# An antibody Fv against a STAS domain

A methionine projected from a loop of the STAS domain-containing protein of Insolitispirillum peregrinum, and side chains from both chains of the starting antibody Fv gathered around it. All structures and effects reported here were computed, not measured.

Target: MVEINRSGTEIRLTFDRRQTLAEAEQTKDHLMAALSAGDVQTVWLDCMPTDEMDISFLQLLLAARKMGQARGIAVSLTAPATDALADTLARAGLARPGDGGKGWFDSFWAGGQG

Starting design: VH: QVQLQESGPGLVKPSETLSLTCTVSGGSISYSYNILGWIRQPPGKGLEWIGSITATGSTDYNPSLKSRVTISVDTSKNQFSLKMNSMTAADTAVYYCARLVMYPVFGYPGAHSILVKYWGQGTLVTVSS VL: QSALTQPPSVSGAPGQRVAISCTGSSALIGPSNYVHWYQQLPRTAPKLLIYGTSRRFSGVPDRFSGSQSGTSASLVITGLQPEDEADYFCQSYDRSLSAIVFGTGTKVTVL

Folding the sequences together gives this model.
């Protein structure tokens, strides 16, 4: 499940507890709707509640970022990747080796600054 | 899962310095975006924020405690620490370490909040002669 | 110093609705500032319950809901259950002071 909220040129997507292949079609549809909405400058991805996920979710978030870049829409996490999201990134080989303060290979996973 | 565990003495004499360490497991604190904090709760009473630190060493302290509190981080040990000088009986409390998150206020660019995502189990510190 | 005030206690029978208020200054509760809620079960550490005023954290049942209006926030528990007997704390962030502020706490008793 994905909750969508809009204020002006900002949209926030809040992802529920479970984001696996079973939810992927609906999650994709919500991401596409947000990125296709008129007059949007920023899409926030709120993964705070998500505690069960697989690599399909990572692929959807990265695809949303790529589509946002092509459309001039900033796509950012509300908070840095931690917990289940960080574990999934590490299992997918996206964590930096010997992470002495550097975090992720892609700064997308470090989230936006409010 | 991220877990936080407090360690240190359970008994401190009046006027001495409290020293507590929090060990974080299930996730690295070395990322520059991590915010780590200390919160205390006197027995049967409410919660009081003591202070916060980032992985890069930037600190914020409760103004009422600032003159006697120091928070530090050791990313190589995945630990952060609290020192509180001049302890009195009023400082008897359960001390929690915590993982904090900066969260943007939707619809208000540049505005943010900070919240506690994860709490340690707590350690009772008694100040007694 | 800024304060967040909560009623000291509320009670309800199983299945009933209870509400916990959290009131403060406009610096702590307002349109550009969130209220967060924590549940503290007896003899345990607090845990995050509601964040961003109305967002349930992972594993939190949908009988818990949060809202905010003016300088007041509310946590509502519908279908009250025995395991909901706990202390509940609201929390805000004062950006001008870079300070975390907790509410006074509310004990929920299930009758």
């Amino acid at each position: 499940m994905v909750e969508i909220n809009r204020s002006g040129t900002e949209i926030r997507l809040t992802f529920d507890r479970r984001q696996t292949l079973a939810e992927a079609e609906q999650t994709k549809d919500h991401l596409m709707a947000a990125l296709s909405a008129g007059d949007v400058q920023t899409v926030w991805l709120d993964c705070m509640p998500t505690d069960e996920m697989d690599i399909s979710f990572l692929q959807l978030l990265l695809a949303a970022r790529k589509m946002g870049q092509a459309r001039g829409i900033a796509v950012s996490l509300t908070a840095p990747a931690t917990d289940a999201l960080a574990d999934t990134l590490a299992r997918a080989g996206l964590a930096r080796p010997g992470d002495g303060g550097k975090g992720w290979f892609d700064s997308f996973w470090a989230g936006g600054q409010g | 899962q991220v877990q936080l565990q407090e360690s240190g003495p359970g008994l401190v004499k009046p006027s001495e310095t409290l020293s507590l360490t929090c060990t974080v497991s299930g996730g690295s604190i070395s990322y520059s975006y991590n915010i780590l904090g200390w919160i205390r709760q006197p027995p049967g009473k409410g919660l009081e924020w003591i202070g916060s630190i980032t992985a890069t060493g930037s600190t914020d302290y409760n103004p009422s405690l600032k003159s006697r509190v120091t928070i530090s981080v050791d990313t190589s040990k995945n630990q952060f620490s609290l020192k509180m000088n001049s302890m009195t009986a009023a400082d008897t409390a359960v001390y929690y370490c915590a993982r904090l998150v900066m969260y943007p206020v939707f619809g208000y660019p540049g505005a943010h909040s900070i919240l506690v995502k994860y709490w340690g189990q707590g350690t009772l510190v008694t100040v007694s002669s | 110093q800024s304060a967040l005030t909560q009623p000291p206690s509320v009670s309800g029978a199983p299945g009933q609705r209870v509400a916990i208020s959290c009131t403060g200054s406009s610096a702590l509760i307002g349109p550009s500032n969130y209220v967060h809620w924590y549940q503290q079960l007896p003899r345990t550490a607090p845990k995050l319950l509601i964040y961003g005023t109305s967002r349930r954290f992972s594993g939190v049942p949908d009988r818990f809901s949060g809202s905010q209006s003016g300088t007041s926030a509310s946590l509502v528990i519908t279908g009250l259950q025995p395991e909901d007997e706990a202390d509940y704390f609201c929390q805000s962030y004062d950006r001008s002071l870079s300070a975390i502020v907790f509410g006074t706490g509310t004990k929920v008793t299930v009758l």

Numbering runs sequentially along each chain. Binder residues are marked VH or VL; unmarked ones, including that methionine, Met48, are the target's. Each mutant was made from, and compared with, the best design so far, called the working design.

## VL Tyr51Phe

The predicted consequence of VL Tyr51Phe for complex formation was a loss. The framework tyrosine had hydrogen-bonded to Asp46 while lying against Met48 and Pro49. Phenylalanine kept the latter contacts but lacked the hydroxyl, which probably explained the decline. The tyrosine stayed.

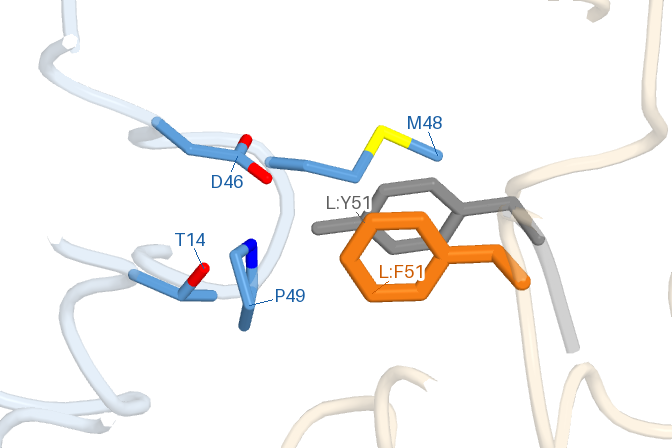
VL Tyr51Phe with Thr14, Asp46, Met48 and Pro49 (old side chain gray, new orange, target blue). In every panel, a dashed line is a polar contact in that particular model; some don't hold up in repeat predictions, and the text doesn't count them.

## VL Arg55Asn

VL Arg55Asn probably made no real difference to predicted affinity and was not adopted. In CDR-L2, arginine had paired with Glu3 and hydrogen-bonded to Asn5, but sat near the like charge of Arg12. Asparagine instead hydrogen-bonded to Arg12, so lost attraction and relieved repulsion may have cancelled.

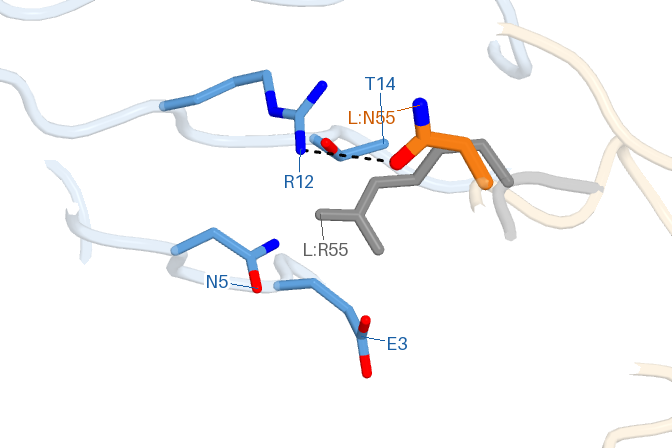
VL Arg55Asn with Glu3, Asn5, Arg12 and Thr14.

## VH Tyr31Trp/VL Tyr51His

Per the model, VH Tyr31Trp/VL Tyr51His greatly impaired recognition, and it was discarded. VH Tyr31, in CDR-H1, had rested on Gly103 and Trp104, and VL Tyr51 had engaged Asp46. The mutant could not be placed reliably, and neither replacement could be singled out.

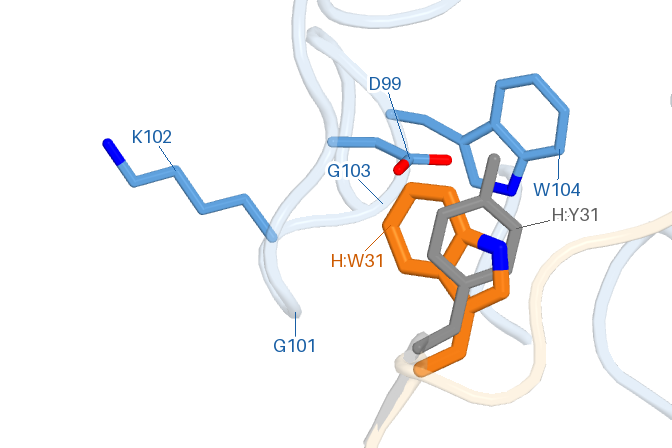
VH Tyr31Trp, overlaid on the earlier pose, with Lys102, Gly103 and Trp104.

## VL Phe57His

For VL Phe57His, the computed effect on association was negligible. This CDR-L2 phenylalanine had lain against Met48, which the more polar histidine only grazed. The contact seemed dispensable, but the working design stood.

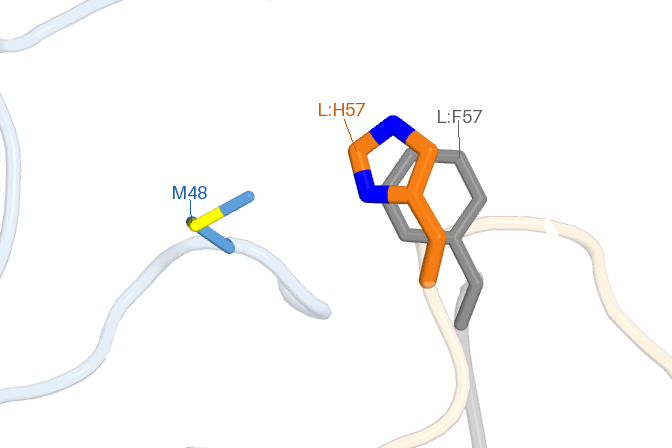
VL Phe57His with Met48.

## VH Leu115Asp

The likely reading of VH Leu115Asp was a large drop in predicted affinity. Leucine, in CDR-H3, had merely brushed Met48, and aspartate made no lasting contact. However, VH Tyr103 lost its hydrogen bonds to Arg12 and Asp46, suggesting that a charge in this greasy neighbourhood unsettled the loop. Leucine was retained.

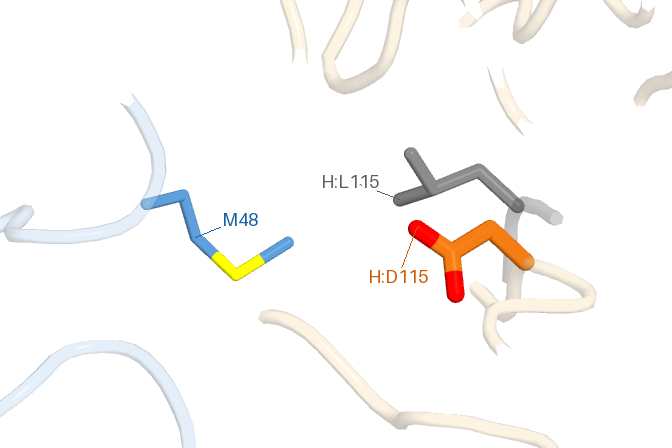
VH Leu115Asp with Met48.

## VL Tyr51Trp

The model indicated that VL Tyr51Trp weakened recognition, and it was set aside. The indole still covered Met48 and Pro49 and reached Thr14, but the bond to Asp46 vanished. Extra surface apparently could not substitute for a well-placed hydroxyl.

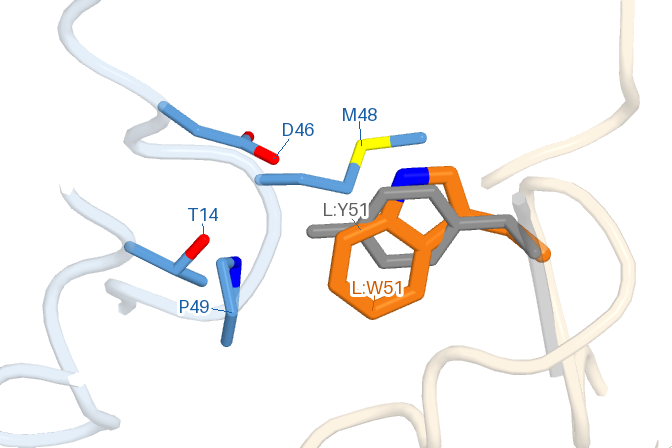
VL Tyr51Trp with Thr14, Asp46, Met48 and Pro49.

## VH Met102Arg

VH Met102Arg brought a predicted gain in complex formation and entered the working design. Both side chains at this CDR-H3 position only skimmed Thr78, Ala79 and Gln113, and VH Tyr103 lost its bond to Arg12. The contacts did not explain the gain.

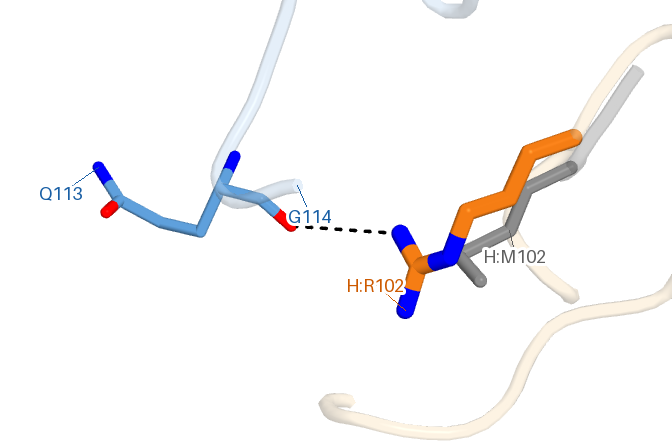
VH Met102Arg with Gln113 and Gly114.

## VH Asn34Arg/VL Tyr51Asp

VH Asn34Arg/VL Tyr51Asp pointed to a steep fall in expected affinity and was dropped. The CDR-H1 asparagine had scarcely reached Thr82, whereas the tyrosine had bonded to Asp46. No dependable complex emerged. A carboxylate facing Asp46 could have been repelled, although the arginine may also have contributed.

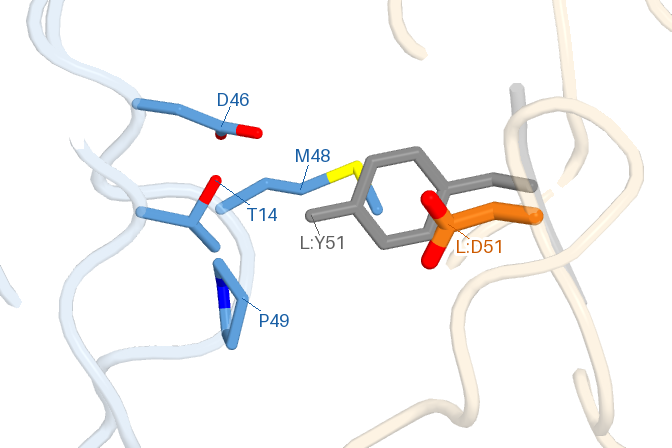
VL Tyr51Asp with Thr14, Asp46, Met48 and Pro49.

## VH Ala111Ser

As modelled, VH Ala111Ser left recognition intact. Neither residue at this CDR-H3 position kept contact with the target, so the added hydroxyl had no partner there. Alanine remained.

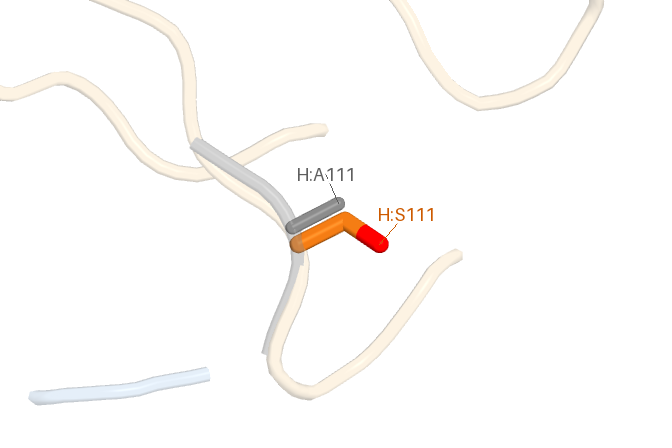
VH Ala111Ser, with no target residue near enough to draw.

## VH Pro104Lys

The computed result of VH Pro104Lys was more favorable association, and the replacement was kept. Lysine preserved the CDR-H3 proline's packing on Trp44 and Thr78, and added a main-chain hydrogen bond with Thr78 and a bond to the Gly111 backbone. Proline lacks an amide hydrogen, so its removal plausibly allowed the main-chain pairing. In CDR-H1, VH Ser32 also gained a backbone bond with Lys102.

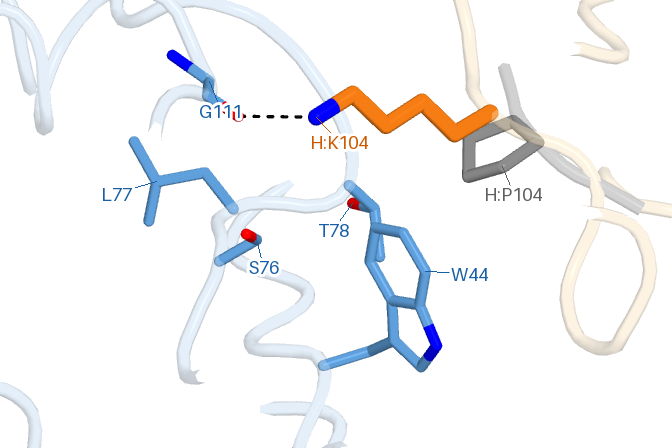
VH Pro104Lys with Trp44, Thr78 and Gly111.

## VH Phe106Arg

On balance, VH Phe106Arg left predicted affinity about level and was not carried forward. The CDR-H3 ring had spread over Arg6, Ser7, Glu10, Ile11, Arg12 and Trp44. Arginine covered less, formed a salt bridge with Glu10 and bonded to Asn5, but approached Arg12. These effects perhaps offset one another.

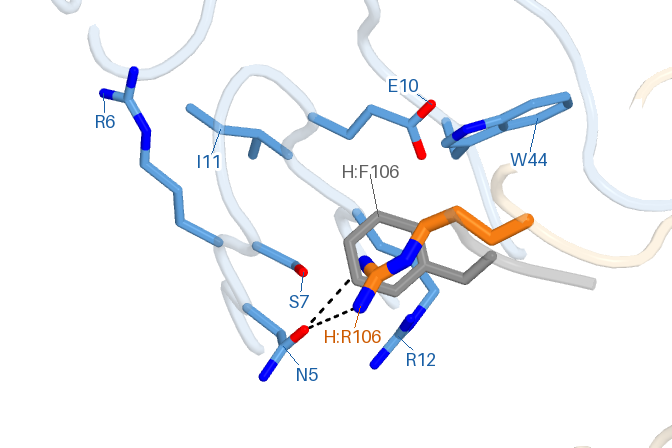
VH Phe106Arg with Asn5, Glu10, Arg12 and Trp44.

## VH Val101Leu/Phe106Leu

In the model, VH Val101Leu/Phe106Leu neither helped nor hindered recognition appreciably. Within CDR-H3, VH Leu101 extended valine's contact with Met48 to Ala79 and Thr82, while VH Leu106 retained only Arg12 and Trp44. The replacements may have compensated, or both been neutral; neither was kept.

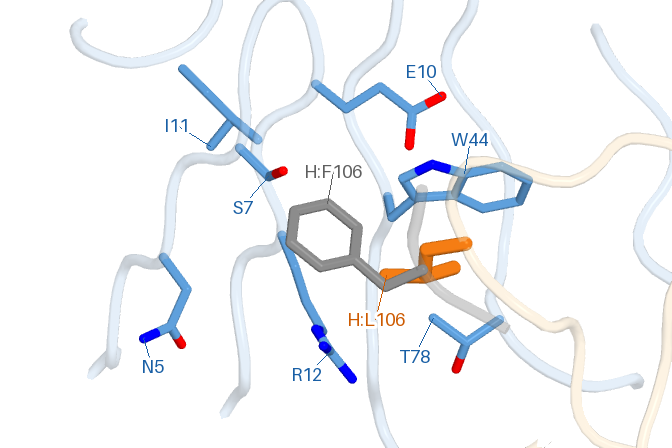
VH Phe106Leu with Glu10, Ile11, Arg12 and Trp44.

## VH Ser30Trp/VL Tyr51Ile

For complex formation, VH Ser30Trp/VL Tyr51Ile meant a predicted loss, and it was rejected. In CDR-H1, tryptophan lay against Asp99, and the backbone bonds from VH Ser30 and VH Ser32 to Lys102 disappeared. Isoleucine held Met48 but released Asp46 and Pro49, although VL Arg55 picked up Asp46. Either replacement could have been responsible.

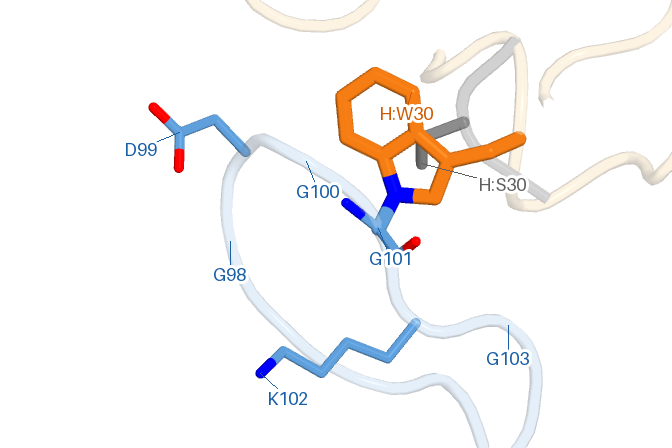
VH Ser30Trp, with the old binder overlaid on the new pose, beside Asp99 and Lys102.

## VH Tyr103Met/VL Ser58Pro

The best reading of VH Tyr103Met/VL Ser58Pro was a rise in predicted affinity, and both joined the working design. Methionine, in CDR-H3, kept Met48 but gave up tyrosine's bond to Asp46 and contact with Thr78. Proline, in CDR-L2, kept Pro49 but lost serine's bond to Asp51. Nonpolar side chains may have suited the Met48–Pro49 patch, but the shrinking contacts did not explain the gain, and credit could not be divided.

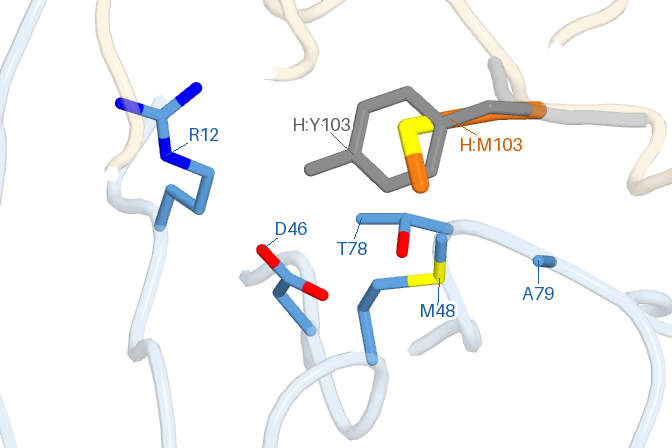
VH Tyr103Met with Asp46, Met48 and Thr78.

## VH Ser32Thr

By the model's account, VH Ser32Thr left recognition essentially unchanged. Threonine kept the CDR-H1 main-chain bond with Lys102 and added another to its backbone, while VH Tyr31 bonded to Asp87. These additions brought no evident benefit, and serine stayed.

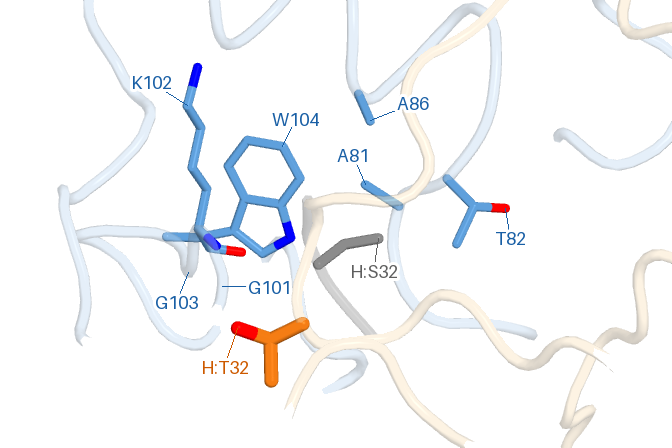
VH Ser32Thr with Ala86, Lys102 and Trp104.

## The resulting design and the target's preferences

The best design combined VH Met102Arg/Tyr103Met/Pro104Lys with VL Ser58Pro. It was predicted to bind far better than the start, through a confidently modelled interface.

Final design: VH: QVQLQESGPGLVKPSETLSLTCTVSGGSISYSYNILGWIRQPPGKGLEWIGSITATGSTDYNPSLKSRVTISVDTSKNQFSLKMNSMTAADTAVYYCARLVRMKVFGYPGAHSILVKYWGQGTLVTVSS VL: QSALTQPPSVSGAPGQRVAISCTGSSALIGPSNYVHWYQQLPRTAPKLLIYGTSRRFPGVPDRFSGSQSGTSASLVITGLQPEDEADYFCQSYDRSLSAIVFGTGTKVTVL

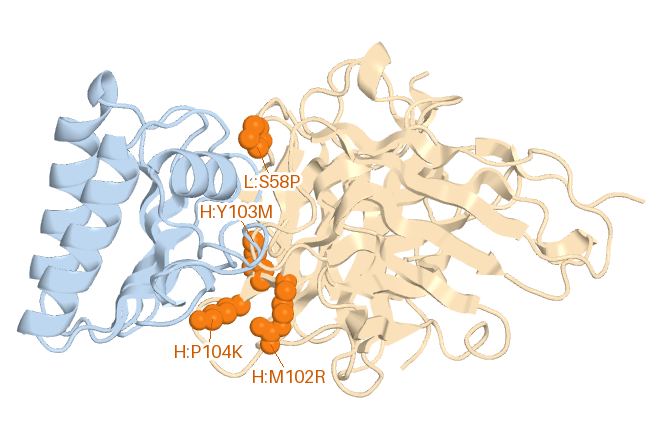
The final complex, target pale blue and binder pale orange, with changed side chains as orange spheres.

The predictions favored a largely nonpolar collar around Met48 and Pro49, supplied by VH Val101, VH Met103, VH Leu115, VL Phe57 and VL Pro58. At VL 51 they favored tyrosine, whose ring joined that collar while its hydroxyl met Asp46. They also favored lysine at VH 104, lying on Trp44 and pairing through its backbone with Thr78, and, for unclear reasons, arginine at VH 102.

Around this core, VH Ser30 and VH Ser32 bonded to the Lys102 backbone, VH Tyr31 and VH Tyr33 met Trp104, and VH Arg99 and VH Lys117 paired with Asp83. VH 106 and VL 55, facing the mixed charges around Arg12, tolerated different chemistry without predicted benefit. The changes to avoid, on these predictions, were replacing VL Tyr51, placing a carboxylate at VH 115 and, less certainly, adding bulk to CDR-H1.